Client: One tryptophan stands out on the helical face we want to bind, with acidic residues and small apolar ones around it. The target is a MazG-like family protein from Bacillota, and the starting binder is an antibody Fv. Here are both.
Target: MSSPGLQGSLARHVKTVEWLKAELVASVASLLRASLDGDGEALGETLATVVVATSVLARRLGIDYDDLERKVAAQVRANIQEEHQLERWYGDFSALERHLRESRRG
Starting heavy and light chains: VH: EVQLQQSGAELVRAGSSVKMSCKASGYTFTDSSINWVKQRPGQGLEWIGYIRPKSGSTKYNEKFKGKTTLTVDKSSSTAYMQLRSLTSEDSAVYFCARSGPFFQDPPMDYWGQGTTLTVSS VL: DIQMTQTTSSLSASLGDRVTISCRASQDIYNLLNWYQQKPDGTVSLLIYYASFLQSGVPSRFSGSGSGTDYSLTISNLEQEDIATYFCQQMFLYPFTFGGGTKLEIK

Modelled complex:
Amino acid sequence: MSSPGLQGSLARHVKTVEWLKAELVASVASLLRASLDGDGEALGETLATVVVATSVLARRLGIDYDDLERKVAAQVRANIQEEHQLERWYGDFSALERHLRESRRG
Amino acid sequence: EVQLQQSGAELVRAGSSVKMSCKASGYTFTDSSINWVKQRPGQGLEWIGYIRPKSGSTKYNEKFKGKTTLTVDKSSSTAYMQLRSLTSEDSAVYFCARSGPFFQDPPMDYWGQGTTLTVSS
Amino acid sequence: DIQMTQTTSSLSASLGDRVTISCRASQDIYNLLNWYQQKPDGTVSLLIYYASFLQSGVPSRFSGSGSGTDYSLTISNLEQEDIATYFCQQMFLYPFTFGGGTKLEIK
Repeated sequence: MSSPGLQGSLARHVKTVEWLKAELVASVASLLRASLDGDGEALGETLATVVVATSVLARRLGIDYDDLERKVAAQVRANIQEEHQLERWYGDFSALERHLRESRRG
Repeated sequence: EVQLQQSGAELVRAGSSVKMSCKASGYTFTDSSINWVKQRPGQGLEWIGYIRPKSGSTKYNEKFKGKTTLTVDKSSSTAYMQLRSLTSEDSAVYFCARSGPFFQDPPMDYWGQGTTLTVSS
Repeated sequence: DIQMTQTTSSLSASLGDRVTISCRASQDIYNLLNWYQQKPDGTVSLLIYYASFLQSGVPSRFSGSGSGTDYSLTISNLEQEDIATYFCQQMFLYPFTFGGGTKLEIK
């Protein structure tokens, strides 16, 4: 009484990806609610949840963590180079790039 | 097995207060929020609010904010709802329901049996 | 507040029928919609969450669908134990509001 290995595995994969997409949407909704309420503790928690859900979803979609990290770094550098309004006003992309570089292994 | 056991029916006079309980078992009480829901005959369901047992933090439906107080006792795994300044409009069945252990604000996956409140004039 | 509307308040069907119950939101709720069953004895159970995901232990004859503002619950092969009132609920914005309910009866 075993399910078909490949077909069962593919069905589980599809359901997991769809579930992670739904969880990501729910995480964003929670962030919006926390923001509307001015709830600083909930804001930090919901932001962390969005990052975790996005990372796990990426892995399920075949994007490993190193590849995702590279894509994030590329977007940060592009926004610095294009002098995005957030960079001009606050230096936010430069600060993030510095943080990513200082997050040394080990 | 997850269970939420609510306190018994209440008959109280208008103008008074009542405090009802919801005792949880079968899971780690501090891992899930407890929601409260009101059901009046012929009026469907109204979400009152929730409490997070770990921190004691609460969120209320604005309609109930001056009417209700939600609390927990972590040592007994029990949530409480107090209703004050009772009127006949408070006569209803009140449910507690846990939010499941998902990422954030998950659906209400287990419900108590309900507590019937009757407010007499 | 987001209004949830179940236009059919009462529905009669025969055993074995396929029944569809509708729920409409006053704005997009991004599939953050749950379906609950309340039995005649007052017992409430979660059936479907996030519009289409079946809660553990719920028979596969229950399914949910929809997006945007329009959602539905389908019961295939109706059984006696499915006599109940069915409520939708949105969890996109506070307060988490419910539909008015659809009472299902067997002819």
What meets that tryptophan at the start?

Consultant: It is target Trp19, counting sequentially along each chain shown, as for every number here. Heavy-chain Phe103 and light-chain Phe53 both lie against it. Nearby, light-chain Tyr50 hydrogen-bonds to target Glu23, light-chain CDR3 gathers around target Arg33, and heavy-chain Lys59 forms a salt bridge with target Asp37. Structures and outcomes alike come from a computational model that scores predicted interfaces; none of this is measured.

Client: Take light-chain CDR3 first. What about M91S in the light chain?

Consultant: Met91 gives target Arg33 a hydrogen bond from its backbone. The substitution is inferior by the score, so the incumbent stays. The model finds no reliable pose for Ser91. Since the recorded bond came from the backbone, the contacts don't explain why the side chain matters.

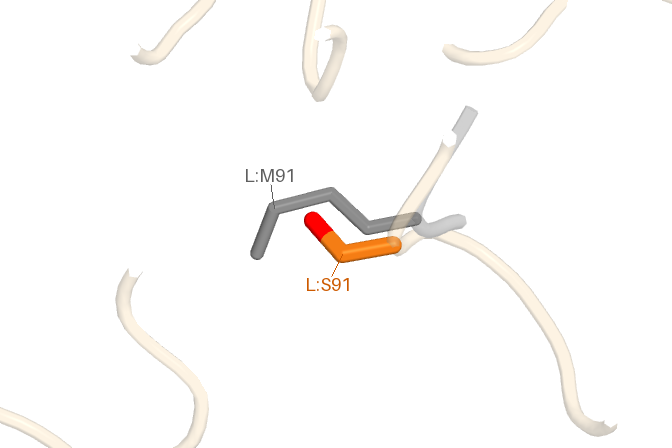
Light-chain M91S, with the old side chain gray and the new one orange; no target residue, which would be blue, is close enough to be drawn. Here and below, any dashes link polar atoms that lie close in one sampled model; the text follows the consensus of the predictions, so the two can differ.

Client: Next door, light-chain F92I?

Consultant: Phe92 lies against target Ala29 and Leu32, and its backbone hydrogen-bonds to target Arg33. This candidate is predicted to be harmful, and the incumbent is kept. No dependable placement emerges for Ile92. Isoleucine is also apolar, so the missing aromatic ring is the likelier problem.

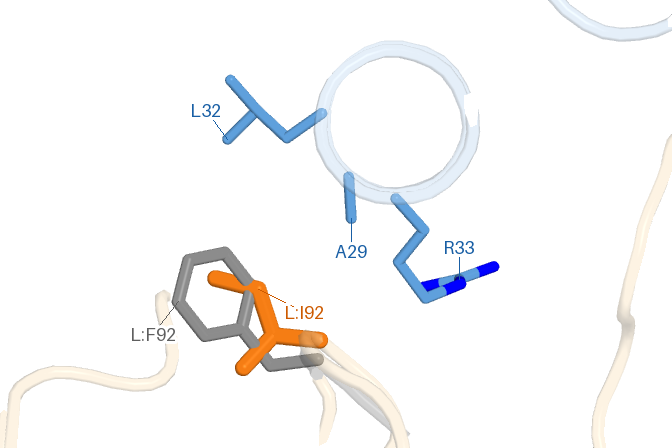
Light-chain F92I near target Ala29, Leu32 and Arg33.

Client: Now the heavy chain's CDR3, beside the tryptophan: F103L?

Consultant: Phe103 touches target Trp19, Glu23 and Thr49. The substitution is expected to help, and it becomes the incumbent. Leu103 keeps all three contacts, reaches target Val52, and adds a backbone hydrogen bond to target Glu23. Elsewhere, heavy-chain Arg52 now rests on target Ala42 and Lys54 forms a salt bridge with target Glu45. Probably the smaller apolar side chain suits this spot better than a ring.

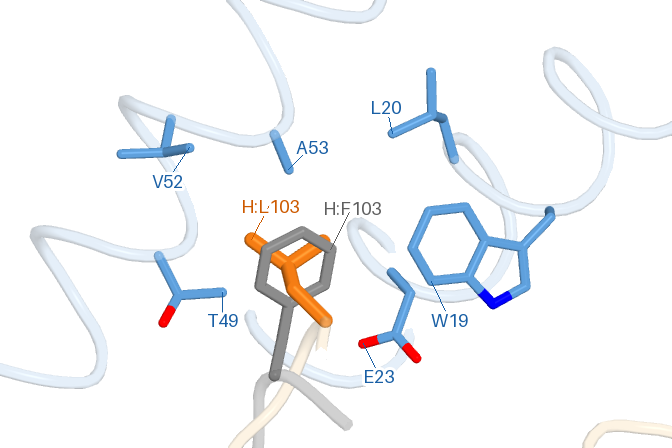
Heavy-chain F103L among target Trp19, Leu20, Glu23, Thr49, Val52 and Ala53.

Client: Its neighbor, heavy-chain F102S?

Consultant: Phe102 sits over target Ala26, Ser27, Ser30 and Thr49. The candidate is far inferior by the score; the incumbent remains. Ser102 gets no trustworthy pose. A small polar residue likely cannot replace the apolar surface of phenylalanine.

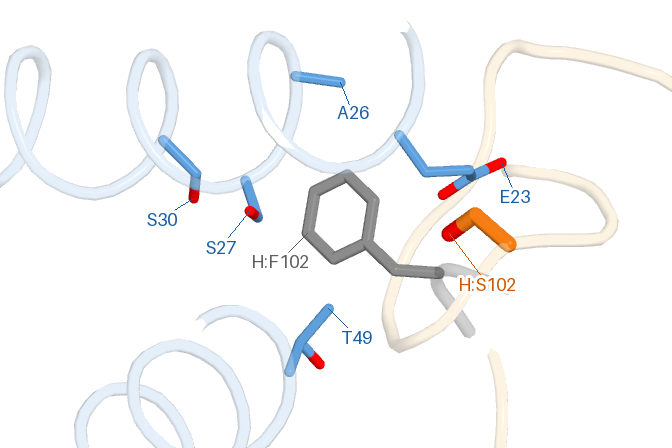
Heavy-chain F102S laid onto the earlier design's pose, near target Glu23, Ala26, Ser27, Ser30 and Thr49.

Client: On the other side of the tryptophan, light-chain F53A?

Consultant: Phe53, in CDR2, covers target Glu18, Trp19 and Ala22. Trimming it is expected to reduce affinity sharply, so it is not carried forward. The model offers no firm pose for Ala53. Alanine is apolar but small, so lost bulk is the likely reason.

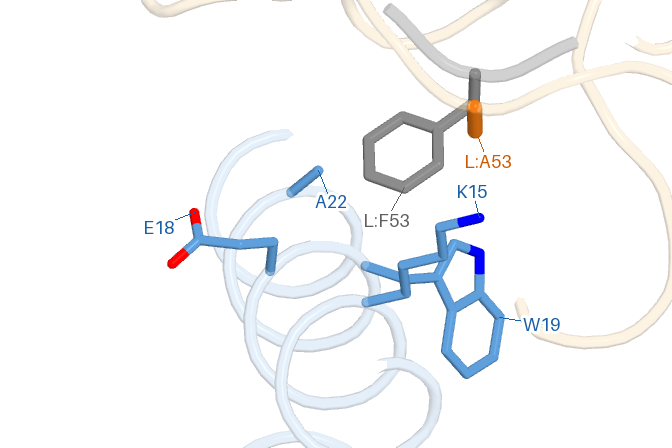
Light-chain F53A beside target Lys15, Glu18, Trp19 and Ala22.

Client: Three light-chain substitutions together: Y30P, Y49F and F96I?

Consultant: Tyr30, in CDR1, makes slight contact with target Val25; Tyr49, in the framework, does the same with target Trp19. Phe96, in CDR3, packs against target Arg33. Together the changes are predicted to be severely harmful, and the incumbent stands. None of the three new residues is placed with confidence, and nothing here separates their effects.

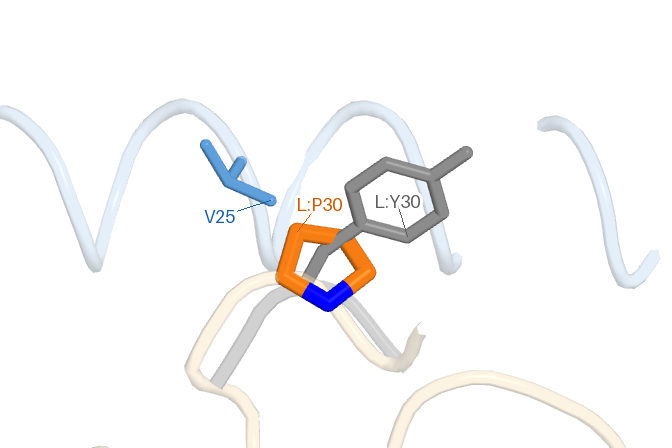
Light-chain Y30P, one of the three substitutions, near target Val25.

Client: What if heavy-chain L103F restores the phenylalanine, alongside heavy-chain S57T and light-chain Y30R?

Consultant: Leu103 holds target Trp19, Glu23, Thr49 and Val52, plus its backbone bond to Glu23. Ser57, in heavy-chain CDR2, hydrogen-bonds to target Asp39, and light-chain Tyr30 grazes target Val25. The set is expected to hurt badly; the incumbent keeps its leucine. No reliable pose is available. Phenylalanine at 103 was already the weaker choice, but how the loss divides among the three is unknown.

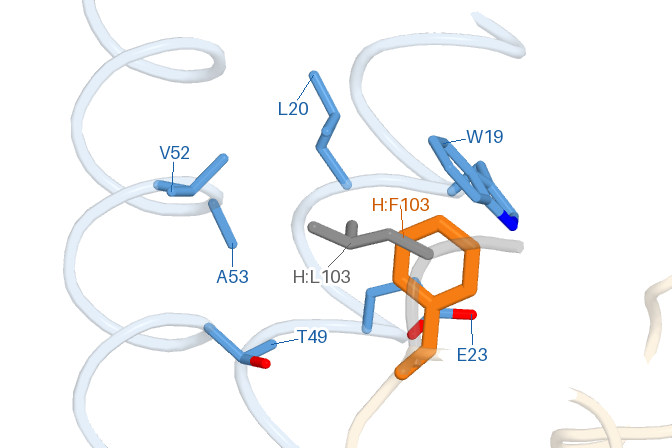
Heavy-chain L103F laid onto the earlier design's pose, among target Trp19, Leu20, Glu23, Thr49, Val52 and Ala53.

Client: Target Glu23 is right there. Could a positive charge use it, as in heavy-chain L103R?

Consultant: Leu103 has the contacts just described, mostly through apolar packing. The candidate is far inferior by the score, and the incumbent is unchanged. Arg103 has no pose worth interpreting. The cost of putting a charge in a largely apolar spot probably outweighs any attraction to Glu23.

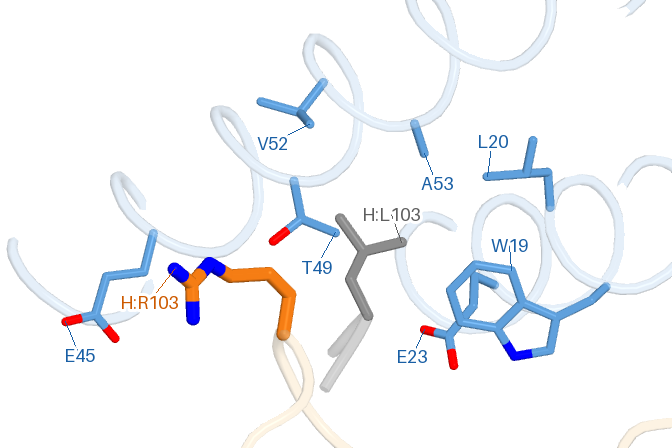
Heavy-chain L103R laid onto the earlier design's pose, near target Trp19, Glu23, Glu45, Thr49 and Val52.

Client: And lysine there, heavy-chain L103K, with light-chain L32G and Y49W?

Consultant: Besides Leu103 and its contacts, this alters light-chain Leu32, in CDR1, which covers target Val25 and Ala26, and framework Tyr49, which only brushes target Trp19. The trio is expected to reduce affinity greatly and is dropped. The model commits to no pose. Lys103 brings a charge and Gly32 removes an apolar side chain; either could contribute, but this candidate cannot say which.

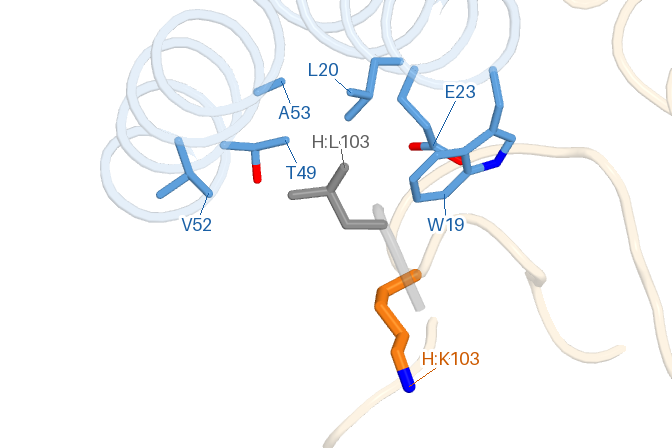
Heavy-chain L103K laid onto the earlier design's pose, near target Trp19, Glu23, Thr49, Val52 and Ala53.

Client: Heavy-chain K54D with light-chain L32R and F96Y?

Consultant: Lys54, in heavy-chain CDR2, packs against target Glu41 and forms a salt bridge with target Glu45. Light-chain Leu32 covers target Val25 and Ala26, while Phe96 lies on target Arg33. The combination is predicted to be very harmful, and the incumbent holds. Again no pose is dependable. Asp54 would set a negative charge near two others, a plausible but unisolated cause.

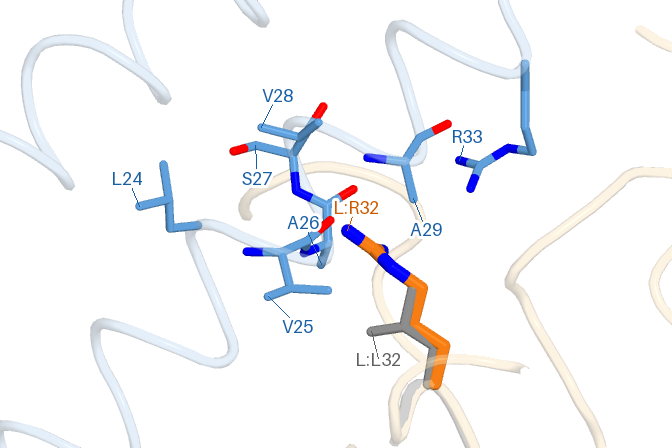
Light-chain L32R laid onto the earlier design's pose, near target Val25, Ala26, Ala29 and Arg33.

Client: Then a neutral polar option, heavy-chain L103N, with light-chain Y94Q and F96Y?

Consultant: Leu103 packs around target Trp19 as before, and light-chain Tyr94 and Phe96 both rest on target Arg33. This candidate is far inferior by the score, so nothing is carried forward. No new contact can be read with confidence. Asn103 gives up apolar character, which may matter, but the three effects remain tangled.

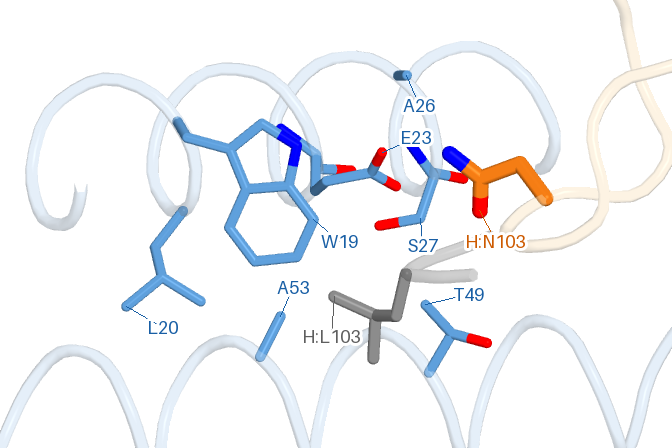
Heavy-chain L103N laid onto the earlier design's pose, near target Trp19, Glu23, Ala26, Thr49 and Ala53.

Client: Light chain only: L32Q, F53N and L93I?

Consultant: Leu32 packs on target Val25 and Ala26, Phe53 on target Glu18, Trp19 and Ala22, and Leu93, in CDR3, barely reaches target Arg33. The set is expected to hurt, and the incumbent stays. This time the pose is readable. Gln32 keeps its packing, and its side chain hydrogen-bonds to the backbone of target Ala22. Asn53 has only faint contact with target Lys15 and Trp19, and Ile93 has none that lasts. Tyr50 gains packing on Trp19 and Tyr94 a hydrogen bond to Arg33, but Met91 loses its backbone bond there. The weakened apolar cover at 53 is a likely cause, though not an isolated one.

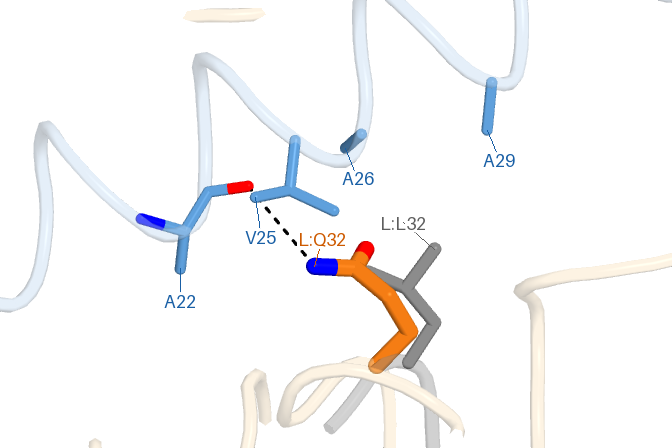
Light-chain L32Q near target Ala22, Val25, Ala26 and Ala29.

Client: Heavy-chain L103K by itself, then?

Consultant: Leu103 still packs on target Trp19, Glu23, Thr49 and Val52, with its backbone bonded to Glu23. Alone, the substitution is predicted to be severely harmful, and the incumbent is retained. Lys103 finds no reliable pose. So lysine here is enough to cause a large predicted loss without any partner change, probably because its charge suits the apolar contacts poorly.

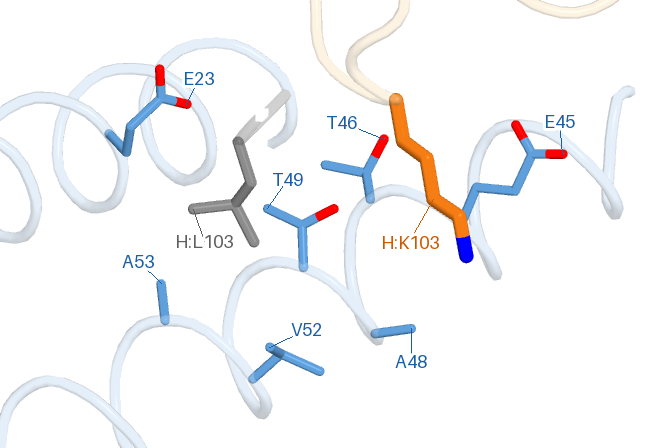
Heavy-chain L103K laid onto the earlier design's pose, near target Glu23, Glu45, Thr49, Val52 and Ala53.

Client: Back to target Arg33: light-chain Y94I?

Consultant: Tyr94 packs against Arg33. The substitution is expected to enhance affinity and becomes the incumbent. Ile94 still packs there. Heavy-chain Tyr50 gains a hydrogen bond to Arg33, heavy-chain Lys59 packs on it, and light-chain Tyr30 settles on target Val25. In exchange, light-chain Tyr50 leaves target Ala26, Phe53 leaves Ala22, and Met91 loses its backbone bond to Arg33. With gains and losses mixed, the contacts don't fully explain the improvement.

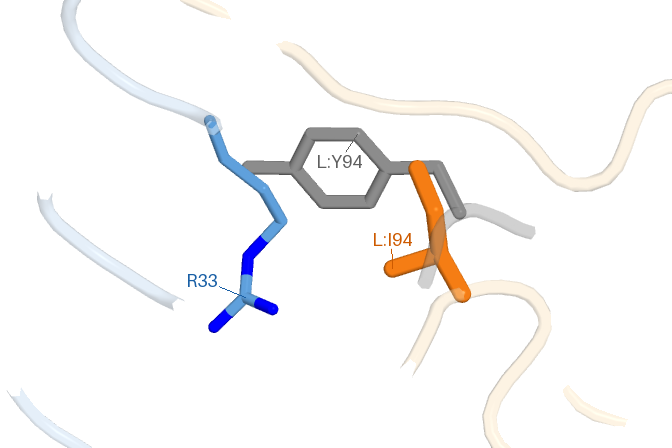
Light-chain Y94I against target Arg33.

Client: Heavy-chain S55Y with light-chain Y50F and F96I?

Consultant: Heavy-chain Ser55 hydrogen-bonds to target Asp39. Light-chain Tyr50 packs on target Trp19, Ala22 and Glu23 and hydrogen-bonds to Glu23; Phe96 covers target Arg33. The candidate is far inferior by the score, and the incumbent remains. Tyr55 moves to target Glu41, Ala42 and Glu45, with a hydrogen bond to Glu45. Phe50 keeps its packing and regains Ala26, but loses the bond to Glu23, while Ile96 has no steady contact. Heavy-chain Lys59 gains a side-chain bond to the backbone of Arg33, yet heavy-chain Tyr50 loses its own bond to Arg33 and Lys54 its contacts with Glu41. The lost polar bonds may weigh most, but the blame cannot be divided.

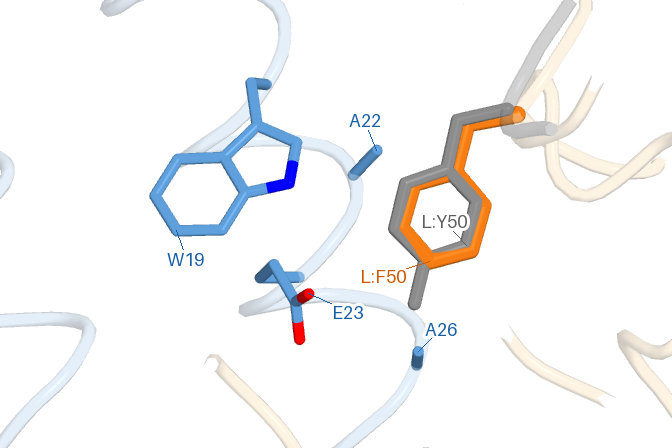
Light-chain Y50F near target Trp19, Ala22, Glu23 and Ala26.

Client: Could light-chain F53K reach the acidic residue near the tryptophan?

Consultant: Phe53 now touches target Lys15, Glu18 and Trp19. The substitution is expected to reduce affinity sharply, so phenylalanine stays. Lys53 has no credible pose. Lysine is long enough, but its charge likely makes it a poor stand-in for an apolar ring.

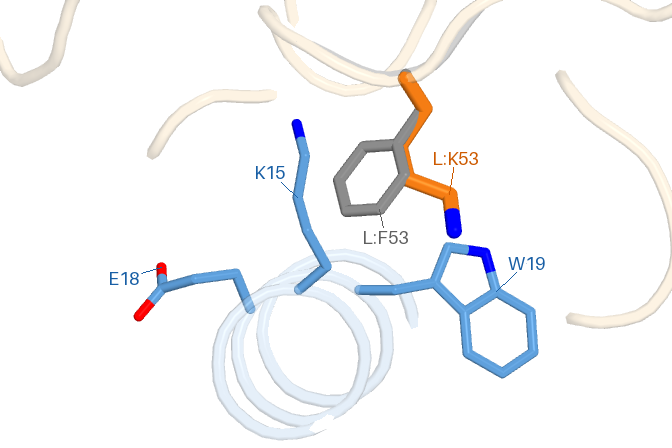
Light-chain F53K laid onto the earlier design's pose, beside target Lys15, Glu18 and Trp19.

Client: Light-chain Y30L, L32E and S52Y?

Consultant: Tyr30 packs on target Val25, Leu32 on target Ala22, Val25 and Ala26, and Ser52, in CDR2, hydrogen-bonds through its backbone to target Lys15. As a set they are predicted to be severely harmful; the incumbent is untouched. No pose is reliable. Glu32 would place a charge against apolar residues, a likely contributor that is not tested alone.

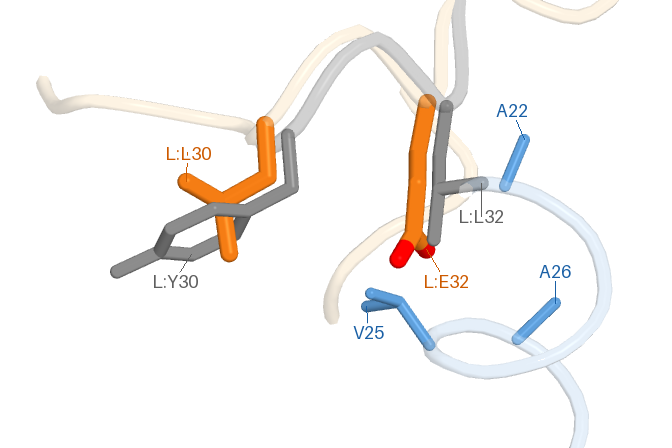
Light-chain Y30L and L32E laid onto the earlier design's pose, near target Ala22, Val25 and Ala26.

Client: Last, heavy-chain K59R and F102I with light-chain L93W?

Consultant: Lys59 packs on target Arg33 and Asp37 and forms a salt bridge with Asp37. Phe102 covers target Ala26, Ser27, Ser30 and Thr49, and Leu93 has no steady contact. The trio is superior by the score and becomes the incumbent. Arg59 keeps the salt bridge and adds a side-chain bond to the backbone of target Leu36. Ile102 gives up only Ser30. Trp93 spreads over target Ala29, Leu32, Arg33 and Leu36. Some contacts go, including Ile94's packing on Arg33 and Lys54's salt bridge with Glu41. The new surface under Trp93 is a plausible main gain, but the three are not separated.

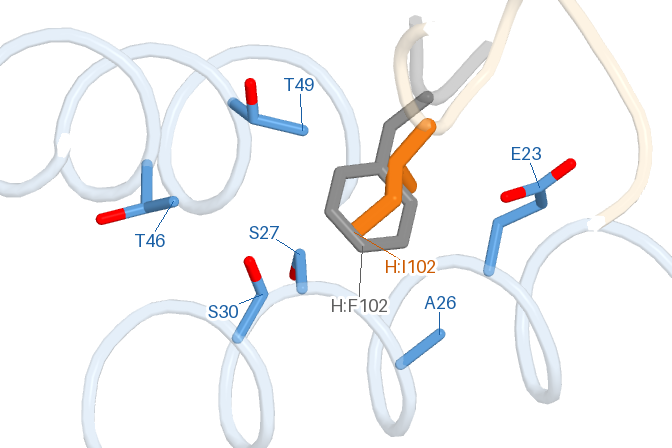
Heavy-chain F102I near target Glu23, Ala26, Ser27, Ser30 and Thr49.

Client: So which design finishes best?

Consultant: That last candidate, predicted to be far better than the start. It carries heavy-chain K59R, F102I and F103L, and light-chain L93W and Y94I.
Final heavy and light chains: VH: EVQLQQSGAELVRAGSSVKMSCKASGYTFTDSSINWVKQRPGQGLEWIGYIRPKSGSTRYNEKFKGKTTLTVDKSSSTAYMQLRSLTSEDSAVYFCARSGPILQDPPMDYWGQGTTLTVSS VL: DIQMTQTTSSLSASLGDRVTISCRASQDIYNLLNWYQQKPDGTVSLLIYYASFLQSGVPSRFSGSGSGTDYSLTISNLEQEDIATYFCQQMFWIPFTFGGGTKLEIK

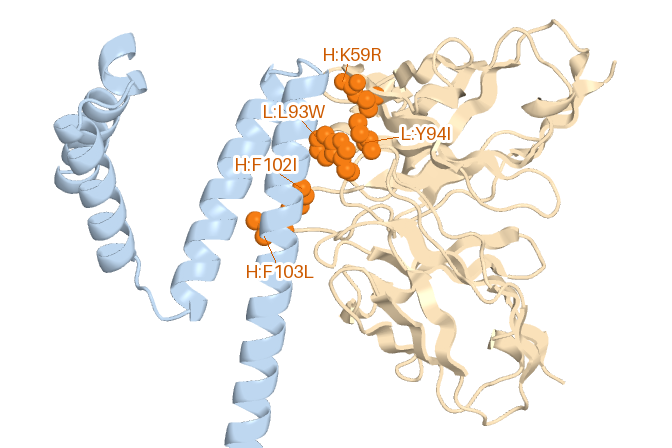
The whole final complex, target pale blue and binder pale orange, with the side chains that differ from the start as orange spheres.

Client: What does this target want from a binder?

Consultant: The predictions favor apolar side chains around Trp19. At heavy-chain 103, leucine beats phenylalanine, while lysine and arginine each fail badly alone, despite Glu23 nearby. Light-chain 53 favors phenylalanine: alanine is too small and lysine is charged. Heavy-chain 102 also favors apolar bulk; serine fails alone, while isoleucine is accepted within a winning set.

Around Arg33, light-chain Phe92 is preferred to isoleucine, and isoleucine to tyrosine at 94. Tryptophan at 93 looks promising, though it is only seen with partners. Keeping Met91 is favored, for reasons the contacts leave open.

Along the acidic edge, a positive residue at heavy-chain 59 pairs with Asp37; arginine may improve on lysine. Heavy-chain Arg52 and Lys54 also meet acidic residues, and Ser55 and Ser57 hydrogen-bond to Asp39, so keeping them is sensible, if less tested.

Light-chain Leu32, Tyr50 and Phe96 are best left alone for now: every change there came within a losing group, so the evidence is suggestive only. Above all, avoid placing charge or losing bulk in the apolar patch around Trp19.